# A minibinder interface with mannose-6-phosphate isomerase

The target is a mannose-6-phosphate isomerase from Pseudomonadota, or possibly a single domain of it.

Target sequence: MPHPMKLSRADWLRGPDRWRGHVDGARFGAGVTVLFYATETVGEGPKLHVHTYDEIFVIRQGRARFTIGDETIDAEEGDVLFGPANVPHKFVNLGPGRLDTVDIHHSPEWVQTNLE

Starting minibinder: NSFAGRTPDQVFGRGIRYFNRAMRNPKKLRMAIKLLGVMAEGLRQFARAQGAATASFERQIDELHALIEKAEEESSAALAREGMRRFLRLRAR

In silico complex, binder last:
């Protein structure tokens, strides 16, 4: 039976940045996974990939160029983007400065198929 | 669930179009085959969520994955196109 839980940053941090990692919803019995991505490097970002489920991207800081299927969308702090199931996507830090996103996966587990 | 209120075309249509475009470029064959594999597993998940995944359907999805794996091993556009045809027939169900 699910019950209230907290995970601290030390429990999910897995990258060189202080905001990289993920928490699979399955740990709570939840159907949604939270992924954190941040980079100081202009031009850096995940390569083209795809999921069997929907994804929502929240831009917490900075500017990013998203490619979602055939669409190219430039996003900035406060923007929310939708990546539909089965549609390849990627994004890069446009700069200047840091990009920081929270990416919501509509799945109890993060499952990613890299296409590049 | 991720599919609530959506038709099969709404879930897979954009991926199918992306696959078809990728197949026109020989350098993107491997990408197209991987995308088809993702969509095949997505179709299994969609059917299960709708309560429509019979044992026969599940076997056909497994066979489709086997065909896609062969297409990837052989870098075969012909097998990839056959995989897409089978996917489309299964989606129509």

The site lies almost entirely on target loops, mixing nonpolar residues (L48, V50, P88, L115) with polar ones (T52, N86, H106) and acids (D54, D70). The binder faces it with an N-terminal loop and helices 1 and 2.

Every structure and effect on binding described here is predicted by computation, not measured. Each variant is made from the working design, the best binder up to that point, and compared with it. Mutations are always in the binder.

## Charged positions on the helices and loop

The first variant makes R to K at position 21, where the helix 1 arginine forms a salt bridge with target D70. It is computed to be neutral and is not kept. Lysine forms the same bridge, so either positive side chain seems to serve.

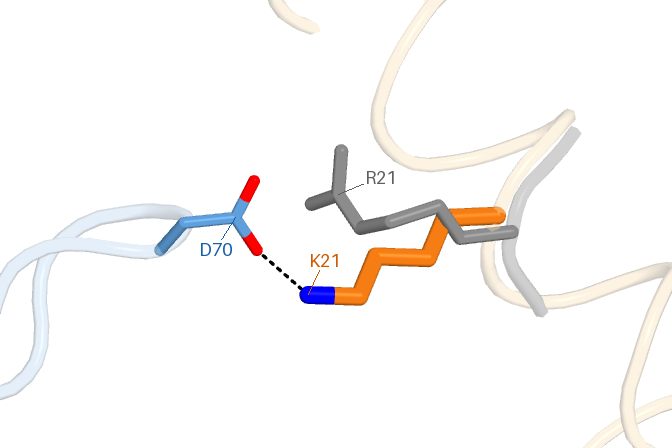
R to K at position 21 beside target D70, with the old side chain in gray, the new one in orange and target residues in blue. Only one of the repeated predictions is pictured each time, with dashes for its possible hydrogen bonds; some don't hold up in repeat predictions, and the text doesn't count them.

On helix 2, R to K at position 30 comes with E to K at position 41. Neither original residue has a lasting contact with the target. The pair is computed to be favorable and becomes the working design. K30 still makes no stable contact, while K41 rests against target T52. That contact may explain the gain, though neither mutation is tested alone.

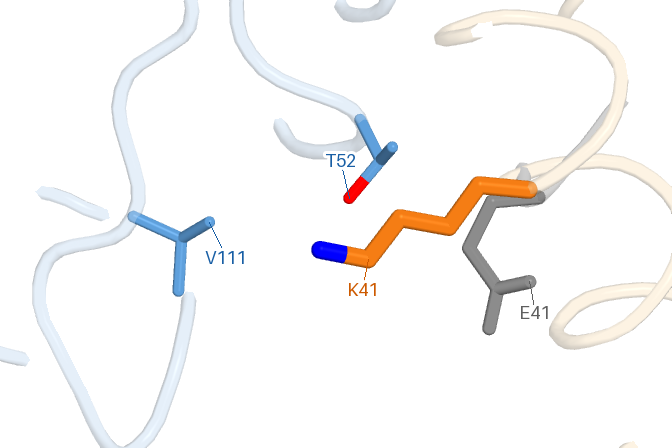
E to K at position 41, with target T52 and V111.

In the loop, F to Y at position 3 and R to E at position 6 replace a ring lying against target A85 and a salt bridge to target D54. The result is computed to be strongly unfavorable. Y3 hydrogen-bonds to the backbone of target T52, and E6 puts a negative charge near D54. Repulsion is a likely cause, with the tyrosine's share unknown.

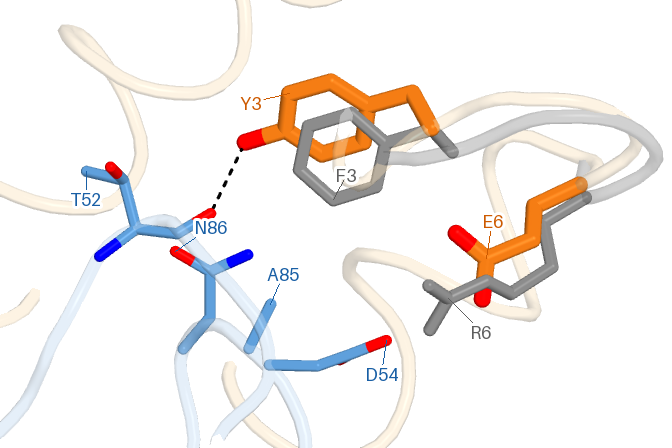
F to Y at position 3 and R to E at position 6, with target T52, D54, A85 and N86.

R to Q at position 17 alters a helix 1 residue with no persistent target partner. The computed effect is neutral, and R17 stays. Glutamine finds no partner either, suggesting that this charge matters little.

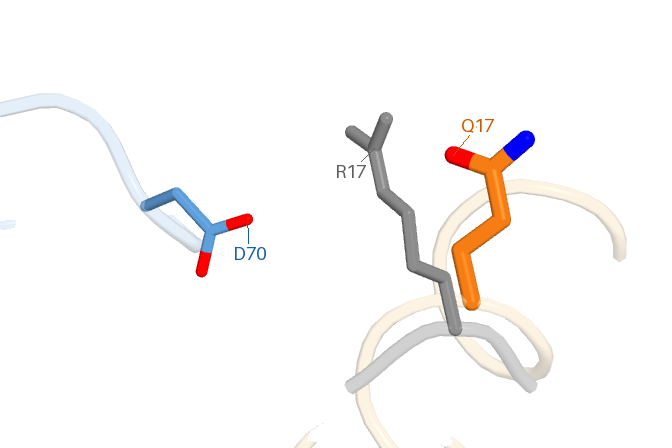
R to Q at position 17, with target D70.

## Helix 2 near target L115

M to K at position 31 replaces a methionine that leans on target L115. This is computed to be neutral and is not adopted. Lysine lies along target L48 and L115 and forms a salt bridge with target E116. The cost of taking those charges partly out of water may cancel the benefit of pairing them.

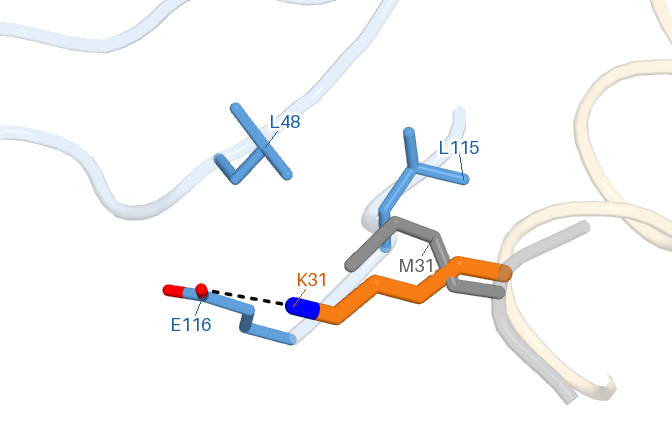
M to K at position 31, with target L48, L115 and E116.

M to Y at position 31 puts a ring in place of the same L115 contact, and is computed to be unfavorable. Tyrosine touches target L48, L115 and E116. Binder R14, R21 and L35 gain contacts, but K41 leaves target T52, so the rigid ring may shift how the binder sits.

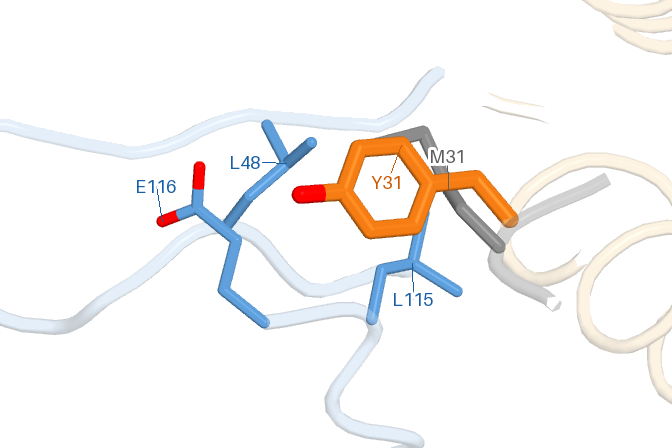
M to Y at position 31, with target L48, L115 and E116.

## The N-terminal loop and helix 1

N to Q at position 1 lengthens a residue that only grazes target H106. The variant is computed to be neutral, so N1 remains. Glutamine reaches target Y53 and S107, but contacts from a presumably mobile chain end may be worth little.

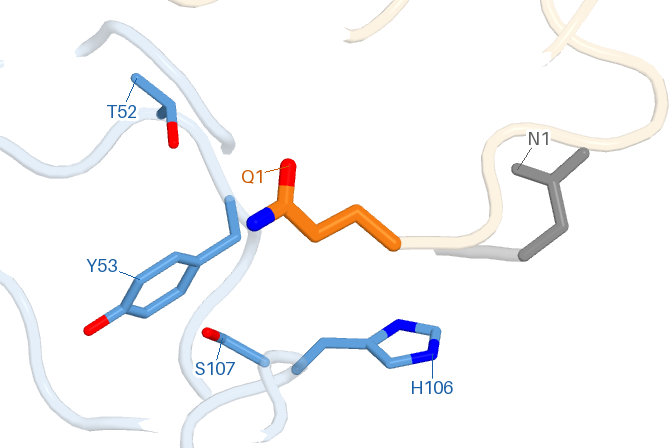
N to Q at position 1, with the old binder overlaid on the new pose and target T52, Y53, H106 and S107 drawn.

G to E at position 15 adds a side chain where helix 1 just brushes target N86. It is computed to be strongly unfavorable. Glutamate hydrogen-bonds to N86 and touches target P88, yet the backbone hydrogen bond from binder V11 to N86 disappears. Binder K34 and L35 also lose target L115 and V50, respectively. Glycine probably permits a close approach that glutamate obstructs.

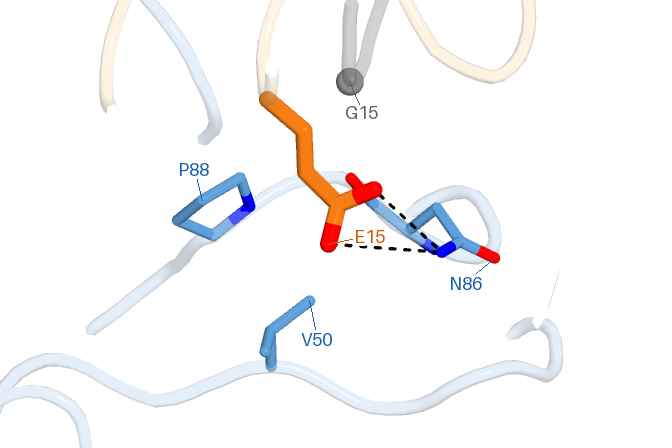
G to E at position 15, with target V50, N86 and P88.

R to T at position 6 exchanges the arginine paired with target D54 for a short polar residue, a change computed to be unfavorable. Threonine holds no regular contact, and a new one between binder R14 and target P84 apparently cannot make up for the salt bridge.

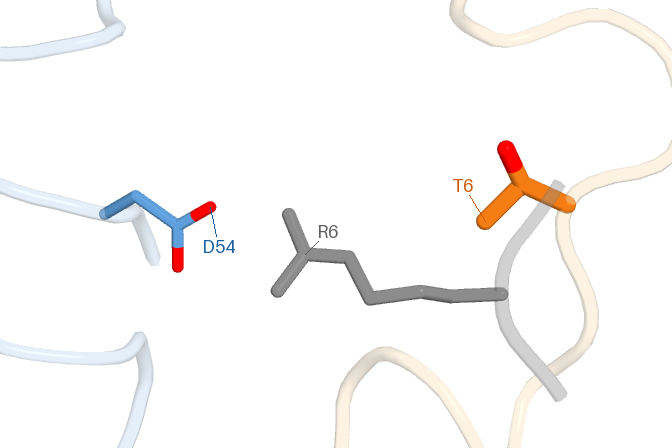
R to T at position 6, with target D54.

## The helix faces over target V50, T52 and P88

Y to M at position 18 is combined with L to S at position 35. The tyrosine covers target G69 and P88, and the leucine covers target V50 and P88. Together the mutations are computed to be strongly unfavorable. M18 keeps the tyrosine's partners, whereas S35 touches target L115 instead of the leucine's, and binder V11 and M39 lose their contacts with target N86. Lost nonpolar packing at position 35 is a plausible cause, though it is not isolated.

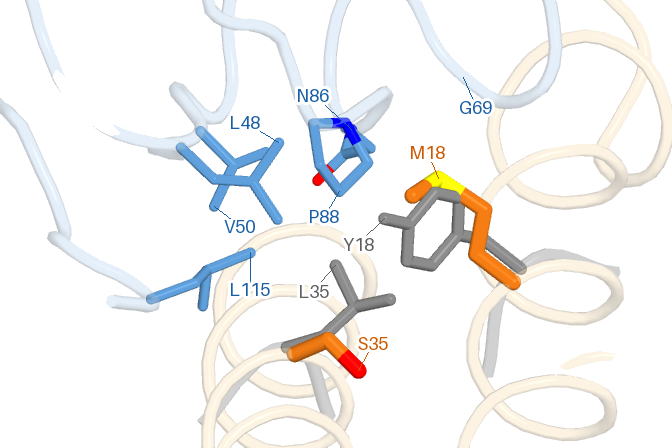
Y to M at position 18 and L to S at position 35, with target L48, V50, G69, N86, P88 and L115.

R to N at position 21 and Q to R at position 45 change the residues that bridge to target D70 and hydrogen-bond to target T52. This variant is computed to be unfavorable. R45 retains the hydrogen bond, but N21 no longer engages the target and binder K41 comes off T52. Either the missing bridge or a bulkier positive neighbor for K41 could be responsible.

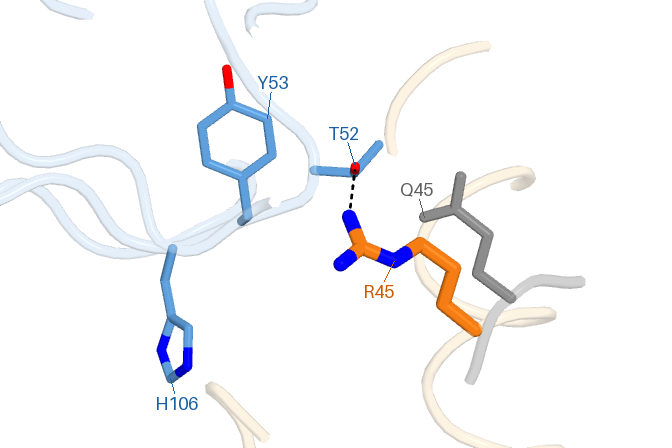
Q to R at position 45, with target T52, Y53 and H106.

V to I at position 38 enlarges a helix 2 residue nestled among target V50, T52 and T113. The effect is computed to be strongly unfavorable. Isoleucine keeps V50 and T113 but loses T52. So large a penalty for one extra carbon suggests a tight fit, although the contacts alone do not explain its size.

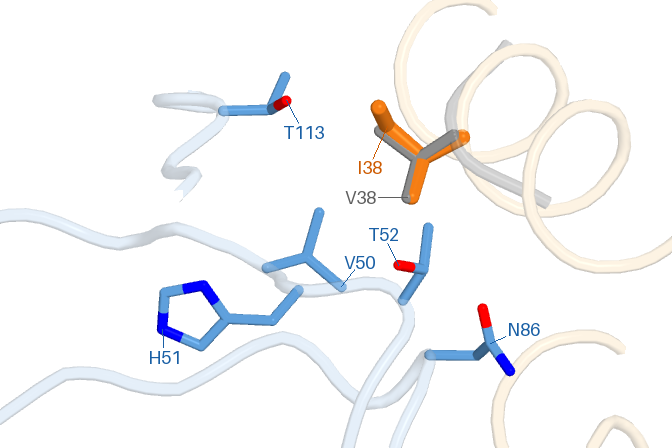
V to I at position 38, with target V50, H51, T52, N86 and T113.

One turn along, G to S at position 42 adds a side chain where glycine scarcely meets target T52. It is computed to be favorable and joins K30 and K41 in the working design. Serine sits against T52 and hydrogen-bonds to its backbone and to target N86. Its hydroxyl appears to link these target loops without crowding them.

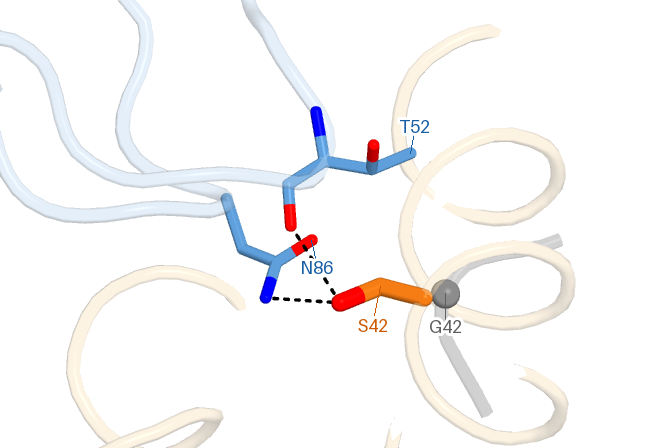
G to S at position 42, with target T52 and N86.

## Around target D54, N86 and H106

N to T at position 1 revisits the faint contact with target H106. The outcome is computed to be neutral, leaving the working design unchanged. Threonine touches H106 just as lightly, and binder Q45 loses its hydrogen bond to target T52 at no evident cost.

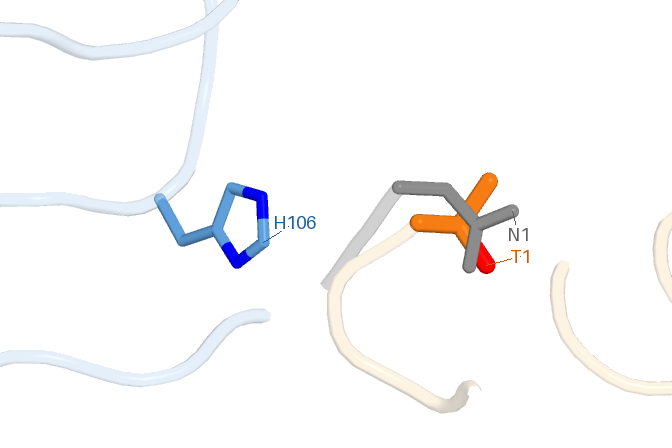
N to T at position 1, with target H106.

R to E at position 6, now alone, reverses the charge paired with target D54. This is computed to be strongly unfavorable. The acids end up close together, and new contacts from binder F3 to target D54 and I56 do not compensate. The milder penalty with threonine suggests that repulsion adds to the loss of the bridge.

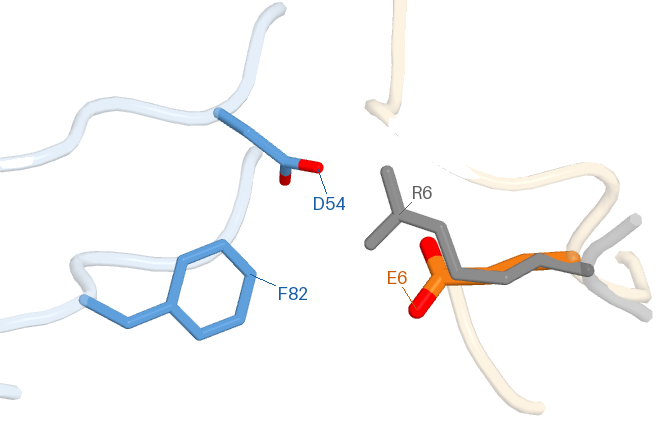
R to E at position 6, with target D54 and F82.

G to S at position 15 accompanies S to Q at position 42. The glycine skims target N86 and V87, while the serine bonds to target T52 and N86. The combination is computed to be strongly unfavorable. Both new residues press on N86, and Q42 keeps the hydrogen bond to the T52 backbone but not the one to N86. Binder F12 and M39 lose N86, and V38 loses T52. Added bulk at either position may prop the surfaces apart.

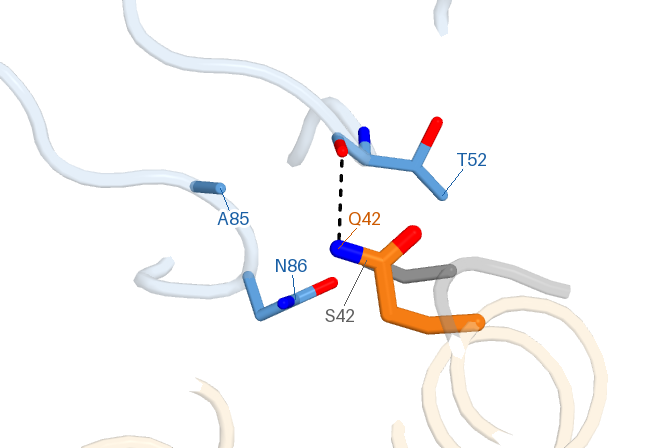
S to Q at position 42, with target T52, A85 and N86.

R to L at position 6 and L to V at position 35 alter the partner of target D54 and the leucine over target V50 and P88. They are computed to be strongly unfavorable. L6 hardly reaches D54, and V35 retains only P88. Binder F12 and S42 lose interactions with target N86, and R14 moves from target V87 to P84. Lost charge pairing and reduced packing may both contribute.

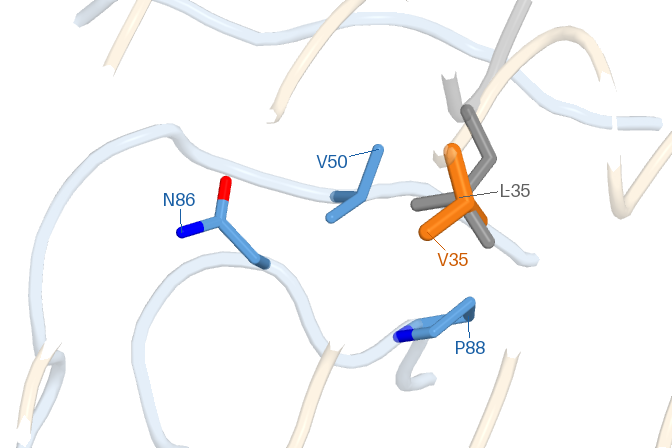
L to V at position 35, with target V50, N86 and P88.

S to T at position 2 adds a methyl group to a loop residue lying against target Y53 and H106. Computed to be neutral, it is not carried forward. Threonine keeps both contacts and adds hydrogen bonds to H106 and the backbone of target D54, which may merely replace bonds to water.

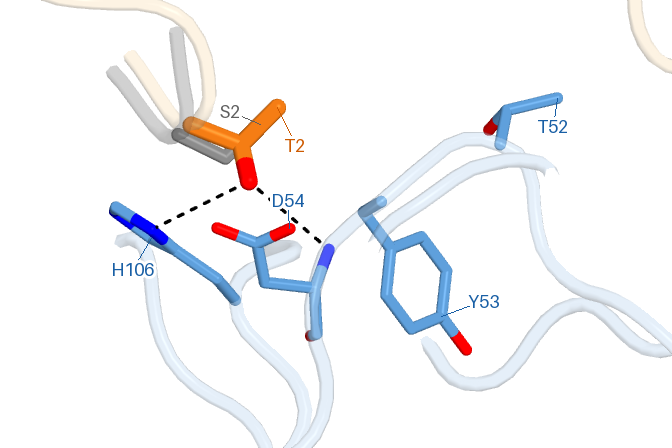
S to T at position 2, with target T52, Y53, D54 and H106.

R to W at position 6 and V to T at position 11 change the arginine bridging to target D54 and the valine whose backbone bonds to target N86. The pair is computed to be unfavorable. T11 preserves that bond, and W6 settles against target F82. Aromatic packing seems a poor substitute for the salt bridge, though a more polar position 11 could also cost something.

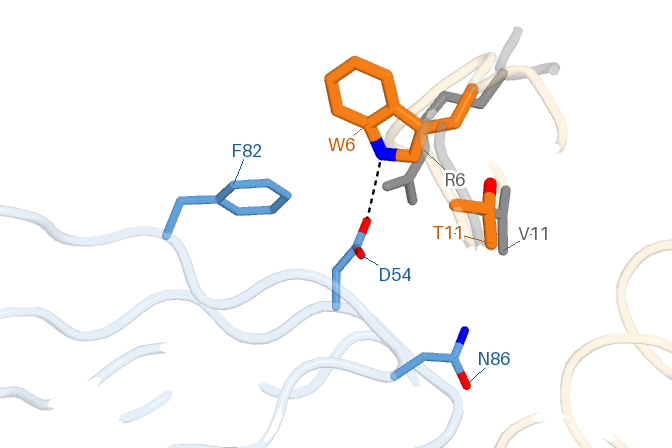
R to W at position 6 and V to T at position 11, with target D54, F82 and N86.

## The interface as a whole

The best design carries R to K at position 30, E to K at position 41 and G to S at position 42. Relative to the start it is computed to be strongly favorable, and its interface is predicted with confidence.

Final sequence: NSFAGRTPDQVFGRGIRYFNRAMRNPKKLKMAIKLLGVMAKSLRQFARAQGAATASFERQIDELHALIEKAEEESSAALAREGMRRFLRLRAR

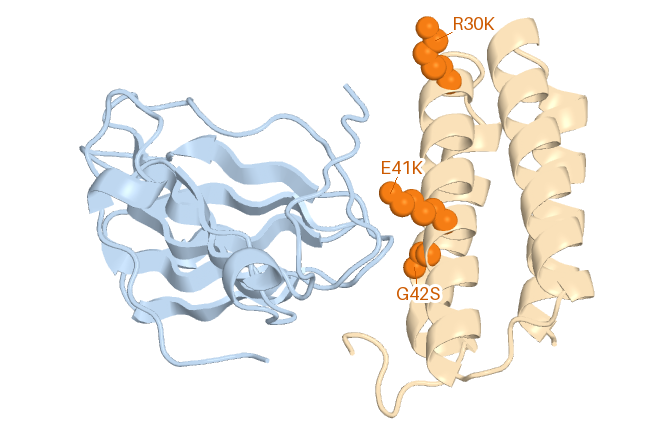
The final complex, with the target in pale blue, the binder in pale orange and side chains that differ from the start as orange spheres.

The predictions favor a binder that fits closely over target V50, T52, N86 and P88. On helix 2, that means valine at position 38 and a small hydrogen-bonding serine at 42. Leucine at 35 and lysine at 41 also look preferred, on evidence from paired mutations only. On helix 1, they favor glycine at 15, an intact backbone bond from position 11 to target N86, and probably arginine or lysine at 21 opposite target D70. In the loop, they favor arginine at 6 opposite target D54.

Binder positions 1, 2 and 17 tolerate the polar replacements tried, and 31 accepts flexible methionine or lysine. The changes to avoid, by these predictions, are replacing R6 (above all with an acid), placing tyrosine at 31, enlarging 15 or 38, and probably enlarging S42 or shortening L35.